The target was a DUF3223 domain-containing protein from Alphaproteobacteria, or possibly a single domain of that protein. Its site comprised a helical surface, an adjoining region of β-strands and the lysine-rich N-terminal tail.

Target sequence: MGKKKPVNLSSGLTFEAAGKANAYFKKVLNDTPLDQAVSPDNLSNVLALYKDYCNAVPGHDVPHKPINVFRRWNNDERPNGSYVTTSCFYVHFDNGAEKAFSYSKAVSAIANHFG

The starting design was a helical minibinder of 83 residues: SESISEVLARIRRRVNRKIRRLKAQPNPSVSEVQAVQNEMEDQLFEVWDEVDDDDEEKETMAVLEMFEEILSEIRRDVERRKQ

Structure prediction before any mutation:
């Protein structure tokens, strides 16, 4: 069939195609109440998604240990001055910082870099 | 069978119709906006399963980002009315 790019996470979780990975992390996000941490069962996979994303995009990483992931509203201002307001994953680090990331951009970057 | 561009065009028409209905409501709720976003994402992620080149993936991502922007504007309007 088509030449699907698999997504193989460092946690051991694998997907045959990027769309399946996207659907998986959409469910994880939507199952997490706003301003709450992702469930313990999902934490390692979402952290792996973030870490693998950072490895796929050189210079993207933060020099602190990611320890948790929350669901929060993100207000992302586009270069044209418009806004995208969506809920997304926020990684919490051991220094108290947090950083938003898009699971769909992460999946795409991982599929293109490692796949 | 249908090309990825033809599938995306059909999805754009379907989602745009749902957005028009949402904008026609006098008091849409945040949950109604989220339901449209969830349906849009479900359809686009099915397309993503069948994408096999970079141009098709970029087109699919662009459609997703376009609708996220439109739905975000509607969501902000809904939140303003709650003030």
């Amino acid at each position: 069939m088509g030449k699907k790019k698999p997504v193989n996470l460092s946690s051991g979780l694998t997907f045959e195609a990027a769309g399946k990975a996207n659907a998986y992390f959409k469910k994880v996000l939507n199952d997490t109440p706003l301003d709450q941490a992702v469930s313990p069962d999902n934490l390692s996979n979402v952290l792996a998604l973030y870490k693998d994303y950072c490895n796929a995009v050189p210079g993207h990483d933060v020099p602190h240990k990611p320890i948790n992931v929350f669901r929060r509203w993100n207000n992302d201002e586009r270069p044209n001055g418009s806004y995208v307001t969506t809920s997304c994953f926020y990684v919490h680090f051991d220094n108290g910082a947090e950083k938003a990331f898009s699971y769909s951009k992460a999946v795409s970057a991982i599929a293109n870099h490692f796949g | 069978s249908e090309s990825i561009s033809e599938v995306l065009a059909r999805i754009r028409r379907r989602v745009n119709r749902k957005i028009r209905r949402l904008k026609a409501q006098p008091n849409p709720s945040v949950s109604e906006v989220q339901a449209v976003q969830n349906e849009m994402e479900d359809q686009l992620f099915e397309v993503w399963d069948e994408v096999d080149d970079d141009d098709e993936e970029k087109e699919t991502m662009a459609v997703l980002e376009m609708f996220e922007e439109i739905l975000s504007e509607i969501r902000r309007d809904v939140e303003r009315r709650k003030q």

No affinities were measured, and every structure and outcome described here is a computed prediction. In each round, mutations were made to the parent, meaning the best design so far, and the variant was compared with it.

At the outset, the binder's second helix lay against the target's helices. Binder N38, E41 and D42 gathered around target K26, while F45 packed on target N22, K26 and Y103, and D49 met target G19 and K20. The loop that followed approached the target's tail, and the third helix reached the strand residues around target T85.

In the first round, E41D/D52H was predicted to bind worse than the parent. Binder E41 had packed on target K26 and formed a salt bridge with it, and D52, in the loop, had rested on target G2. The variant could not be placed with confidence. A shorter acid may have struggled to reach K26, or the loop may have missed its negative charge, but the two effects could not be separated.

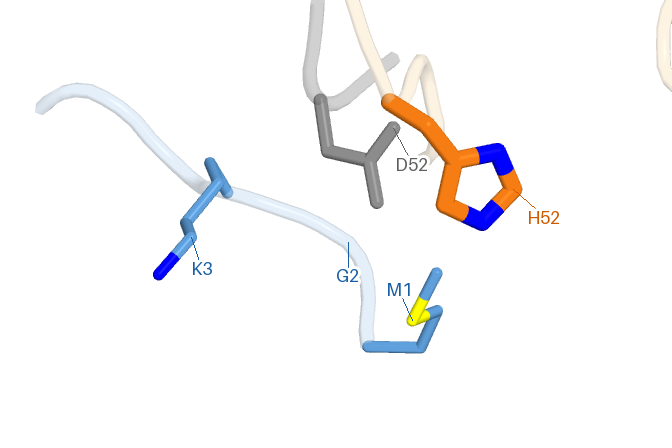
D52H is shown near target M1, G2 and K3, with the old side chain gray, the new one orange and target residues blue, as in all close-ups. In every panel, a dashed line is a polar contact in that particular model; the text counts only contacts that most of the models share.

Predicted binding after Q37M/S72E was about the same. Position 37, on the second helix, made no persistent contact as glutamine or methionine. On the third helix, S72 had packed on target V84 and T85 and hydrogen-bonded to the T85 backbone, whereas E72 lay against target W73 and T86. Elsewhere, binder W48 gained packing on target S104, while N38 lost its hydrogen bond to target N30, among other exchanges. Gains and losses appeared to balance, and the parent was retained.

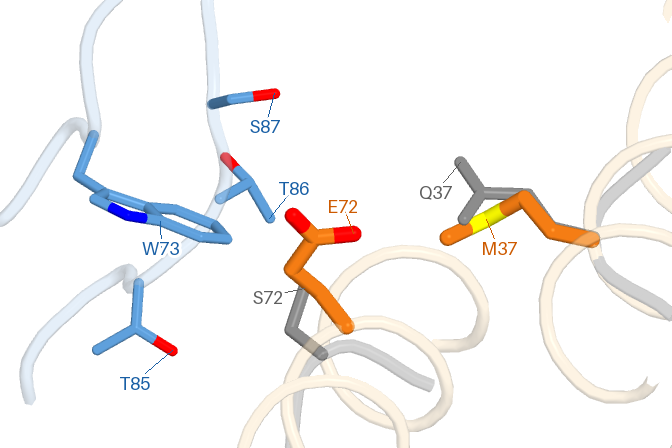
S72E and Q37M are shown with target W73, T85, T86 and S87, the old binder overlaid on the new pose.

With N38D/S72G in place, computed binding rose. D38 kept the asparagine's contacts with target K26 and N30 and added a salt bridge to K26, as an acid of nearly identical shape can. G72 gave up the serine's packing but formed a backbone-to-backbone hydrogen bond with target T85. Binder E69 and R76 lost hydrogen bonds to target S82 and T85, respectively. Either the added charge or a closer approach to the strand could have been responsible, and both mutations passed into the new parent.

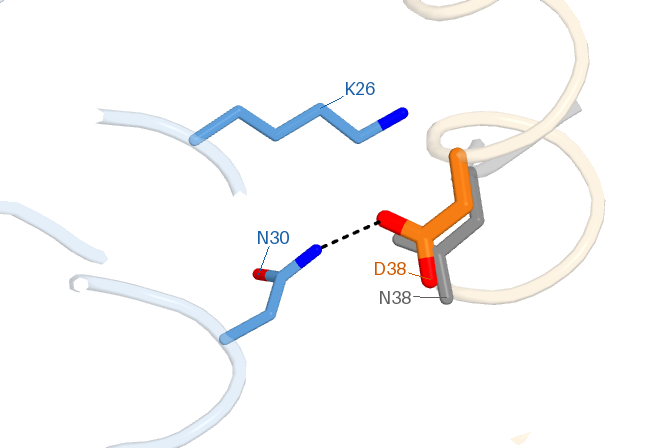
N38D is shown with target K26 and N30.

D49L was predicted to be far worse than this parent. Binder D49, late in the second helix, had packed on target G19 and K20, hydrogen-bonded to the backbone of both and formed a salt bridge with K20. Leucine is similar in size but can supply none of these polar interactions, and no reliable complex emerged. The carboxylate therefore appeared to be an anchor at the start of the target helix.

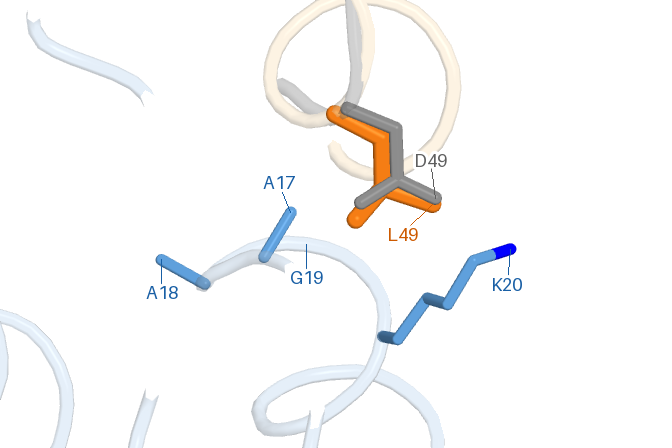
D49L is overlaid on the parent's pose, beside target A17, A18, G19 and K20.

Modelled binding after Q37K was essentially unchanged. The lysine reached target T86, where the glutamine had lacked a regular partner, but binder R75 lost its hydrogen bond to the backbone of target T85. An extra contact at this seemingly peripheral position brought no net benefit, and Q37 was kept.

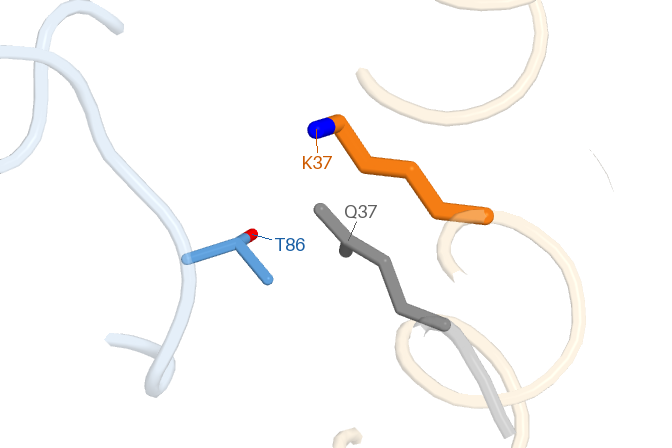
Q37K is shown with target T86.

With D42H/F45T in place, predicted binding fell sharply. Binder D42 had formed a salt bridge with target K26, and F45, a helical turn further on, had covered target N22, A23, K26 and Y103. The variant had no dependable pose. Histidine removed a negative charge and threonine removed most of a broad nonpolar surface, so either change could have undermined the second helix's hold.

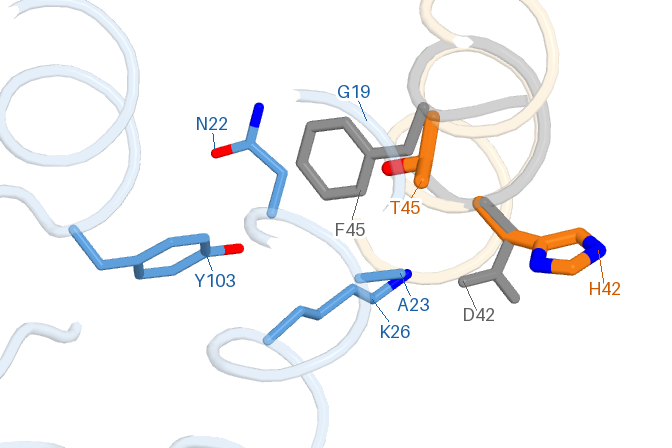
F45T and D42H are overlaid on the parent's pose, beside target G19, N22, A23, K26 and Y103.

The single mutation G72Y gave a worse prediction than the parent. The glycine's backbone had bonded directly to that of target T85, but with tyrosine the binder's position became uncertain. Serine and flexible glutamate had both been accommodated here, which suggested that the difficulty lay in fitting a bulky, rigid ring so close to the strand.

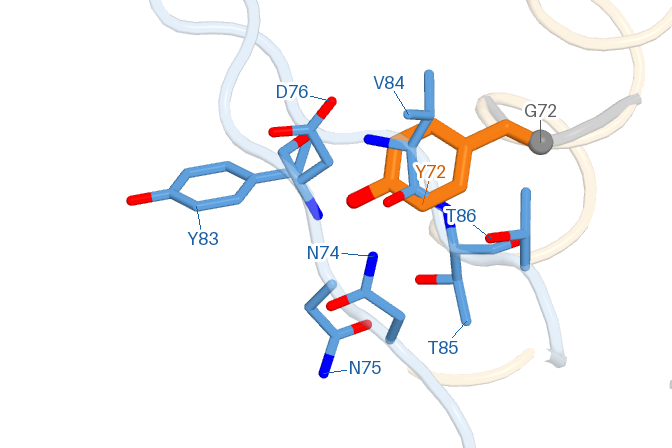
G72Y is overlaid on the parent's pose, beside target N74, N75, D76, Y83, V84, T85 and T86.

Computed binding after E41I/D52Y was much weaker, and the complex could not be modelled with confidence. Isoleucine could not reproduce the salt bridge from binder E41 to target K26, whereas D52 had only brushed target M1, G2 and K3. The lost salt bridge was the more obvious suspect, although a large aromatic residue might also have disturbed the loop.

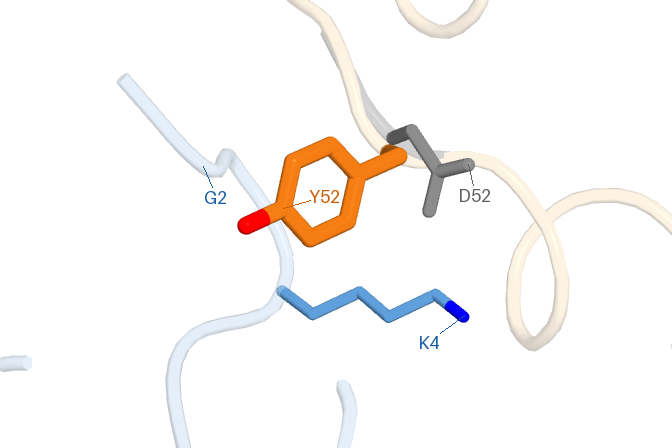
D52Y is overlaid on the parent's pose, beside target G2 and K4.

With Q34E/D52G in place, predicted binding stayed roughly level, and the parent was kept. Position 34, on the second helix, traded a glancing contact with target N30 for one with target W73. G52 grazed the tail much as the aspartate had, and binder D38 lost its hydrogen bond to target N30. The acid at 52 thus seemed dispensable in this parent. That cast more suspicion on the earlier E41 mutations, without clearing the rings that had accompanied them at 52.

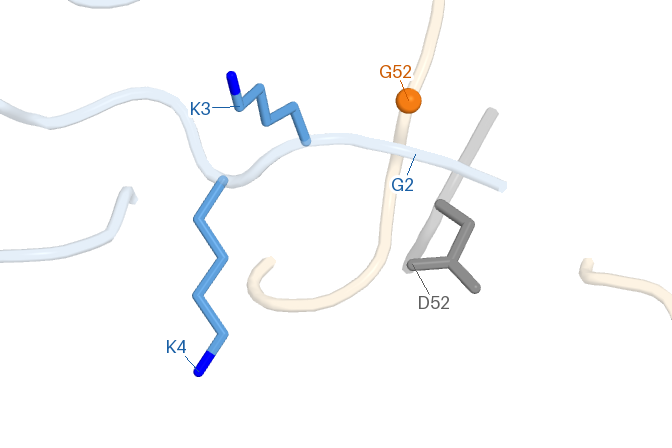
D52G is shown with target G2, K3 and K4.

Relative to the parent, D42W was predicted to be worse. It replaced the binder's salt bridge from position 42 to target K26 with a large neutral ring, and no trustworthy pose was found. Aromatic rings can pack against lysine, but here that apparently did not make up for a compact, charged partner.

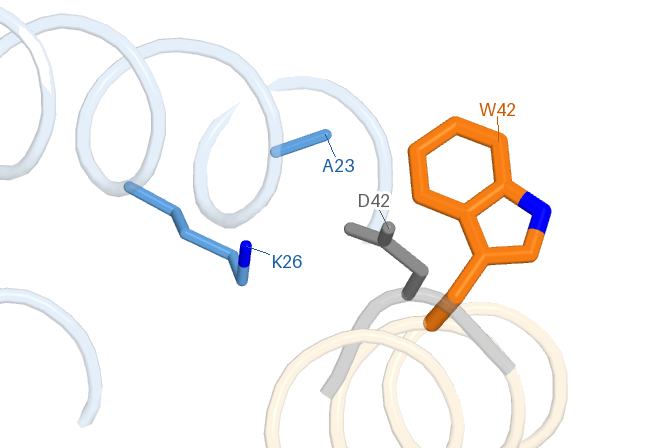
D42W is shown with target A23 and K26.

Modelled binding after F45Y was weaker. The tyrosine still packed on target N22, K26 and Y103, and even added a hydrogen bond to Y103. However, it no longer packed on target A23, and binder D38 lost its bond to target N30. The hydroxyl may have shifted the ring or been costly to bury, showing that a new hydrogen bond need not improve a design.

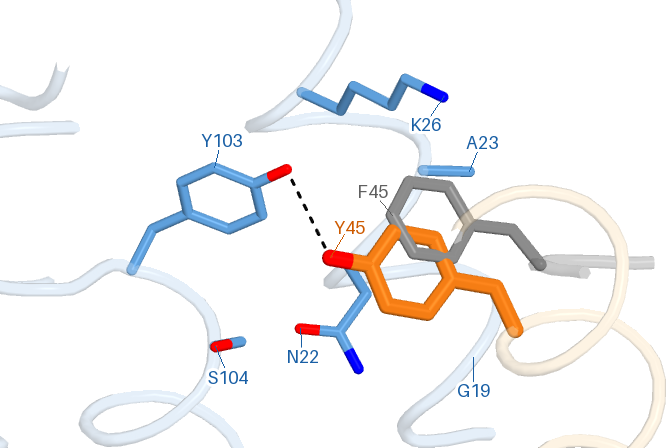
F45Y is shown with target G19, N22, A23, K26, Y103 and S104.

With E68Q in place, computed binding held about steady. This third-helix position only skimmed target T86, whether acid or amide, and binder R75 lost its bond to the backbone of target T85. The charge at 68 seemed to matter little, and the mutation was not adopted.

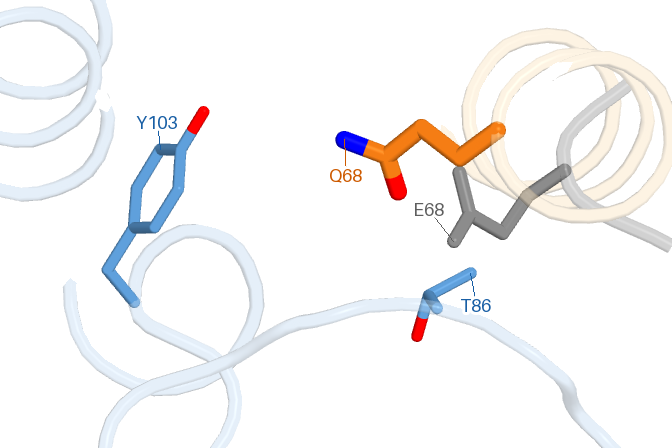
E68Q is shown with target T86 and Y103.

D42E compared unfavorably with the parent in predicted binding. Although the charge was preserved, the longer side chain lost the salt bridge to target K26 and found no lasting replacement. Binder D38 also lost its hydrogen bonds to the K26 backbone and to target N30. New packing by binder F45 on target G19 and by E69 on target V84 did not compensate. Together with D42W, this implied that position 42 depended on the aspartate's particular length, and probably its charge as well.

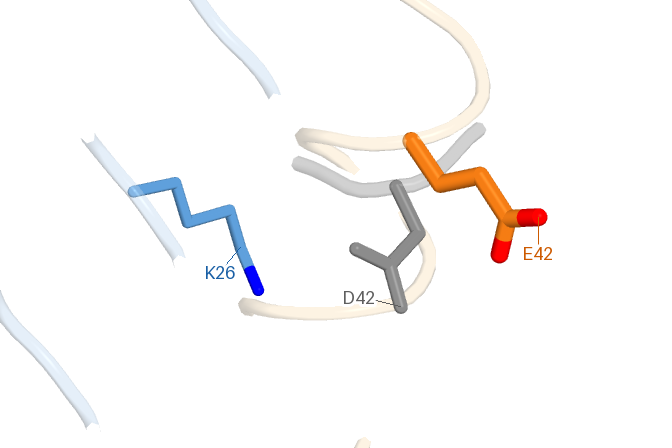
D42E is shown with target K26.

Predicted binding after R76Y was much stronger, and the variant became the parent. On the third helix, both the arginine and the tyrosine packed on target Y83, so the contacts alone did not explain the gain. An aromatic ring may have fitted Y83 better than a flexible chain did, and removing a positive charge may have helped against a site rich in basic residues.

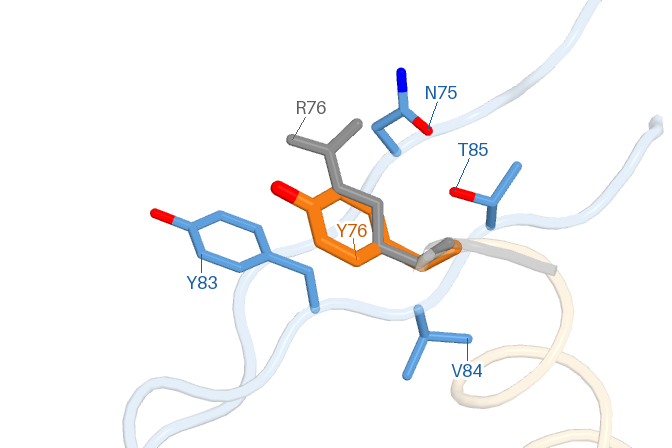
R76Y is shown with target N75, Y83, V84 and T85.

With D38Q/Y76V in place, modelled binding dropped steeply, leaving no well-defined complex. Binder D38 had been salt-bridged to target K26 and hydrogen-bonded to its backbone and to target N30, and glutamine was both longer and uncharged. Valine offered much less surface than Y76 for packing on target Y83. Since both ends of the interface changed together, neither mutation could be blamed alone.

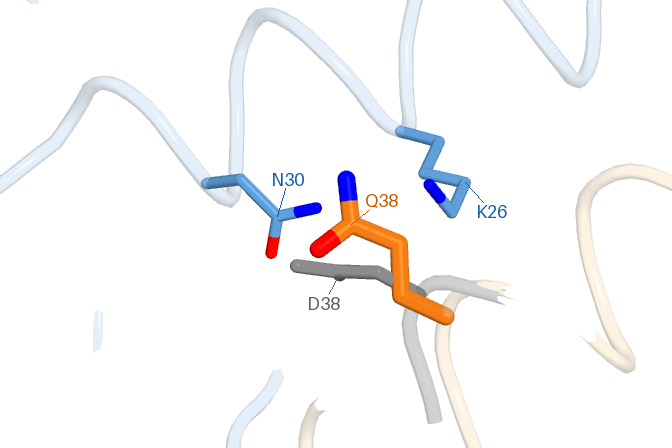
D38Q is shown with target K26 and N30.

V51P/D53T was predicted to be far better than the parent, and was carried forward. Neither of these loop residues had been in sustained contact with the target. P51 now packed on target K3 and K4, while T53 lightly touched target M1, G2 and K5. Between them, binder D52 exchanged its packing on target G2 for a backbone-to-backbone hydrogen bond with K3 and a salt bridge with K5. Binder W48 also gained packing on target N22. Proline may have held the loop in a shape suited to the tail, although its contribution was not isolated from that of threonine.

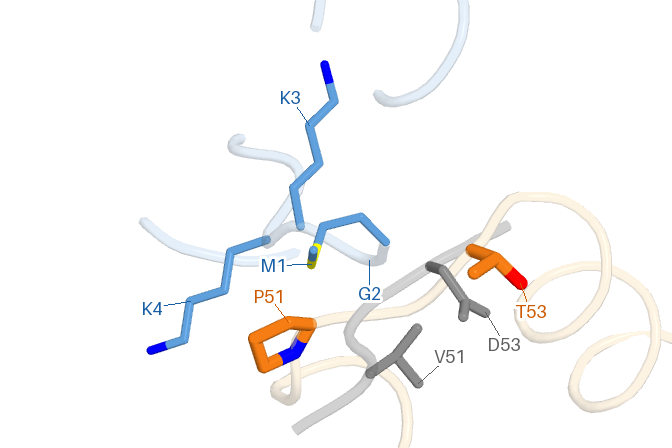
V51P and D53T are shown with target M1, G2, K3 and K4.

Computed binding after F45D/E57M was far weaker, and the variant had no credible pose. Binder F45 had spanned target G19, N22, A23, K26 and Y103, a patch that a small charged residue would cover poorly. Methionine, on the third helix, could not replace the hydrogen bond from E57 to target S108. The earlier results at position 45 pointed to the missing ring, but E57M may also have contributed.

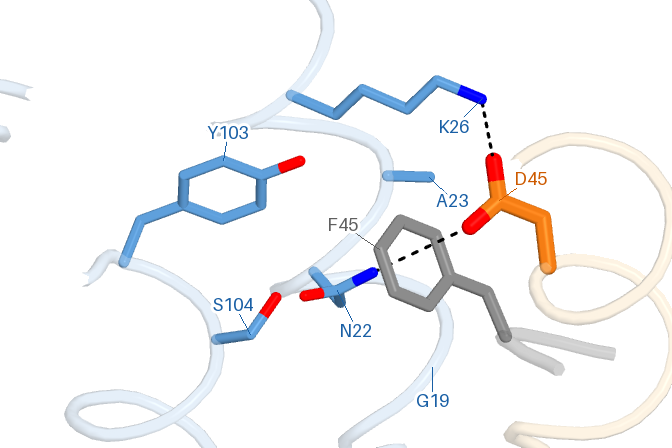
F45D is shown with target G19, N22, A23, K26, Y103 and S104.

The best design overall carried N38D, V51P, D53T, S72G and R76Y. It was predicted to bind far better than the starting design, with a confidently modelled interface.

Final sequence: SESISEVLARIRRRVNRKIRRLKAQPNPSVSEVQAVQDEMEDQLFEVWDEPDTDDEEKETMAVLEMFEEILGEIRYDVERRKQ

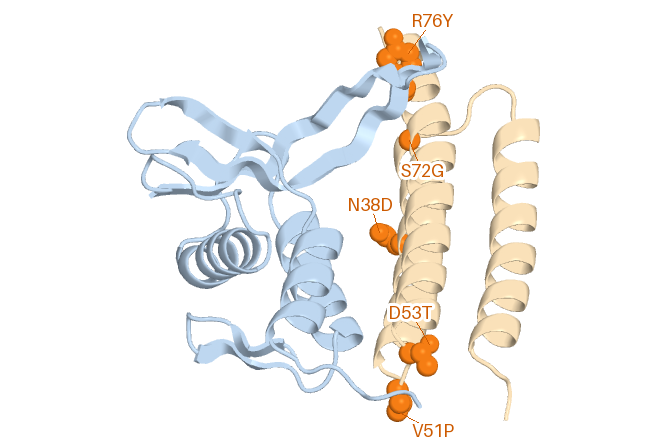
The whole final complex is shown with the target pale blue, the binder pale orange and side chains that differ from the start as orange spheres.

Taken together, the predictions favored acidic residues placed precisely against the target's lysines, flanking a nonpolar ring. Binder D38, E41 and D42 surrounded target K26, and D49 engaged target K20 and the adjacent backbone. Between these anchors, phenylalanine at 45 was preferred over the patch around target A23 and Y103. The evidence was most direct for positions 42, 45 and 49, where single mutations lowered predicted binding.

At the target's strands, the predictions favored tyrosine at binder position 76 against target Y83, and the best design used glycine at 72 to meet the T85 backbone. At the tail, they favored P51 and T53 as a pair, with D52 bonded to target K3 and K5. Binder positions 34, 37 and 68 appeared tolerant of the changes tried, but offered no gain. The changes to avoid were a hydrophobic replacement for D49, a longer or bulkier residue at 42, a bulky ring at 72, and even the addition of a hydroxyl to F45.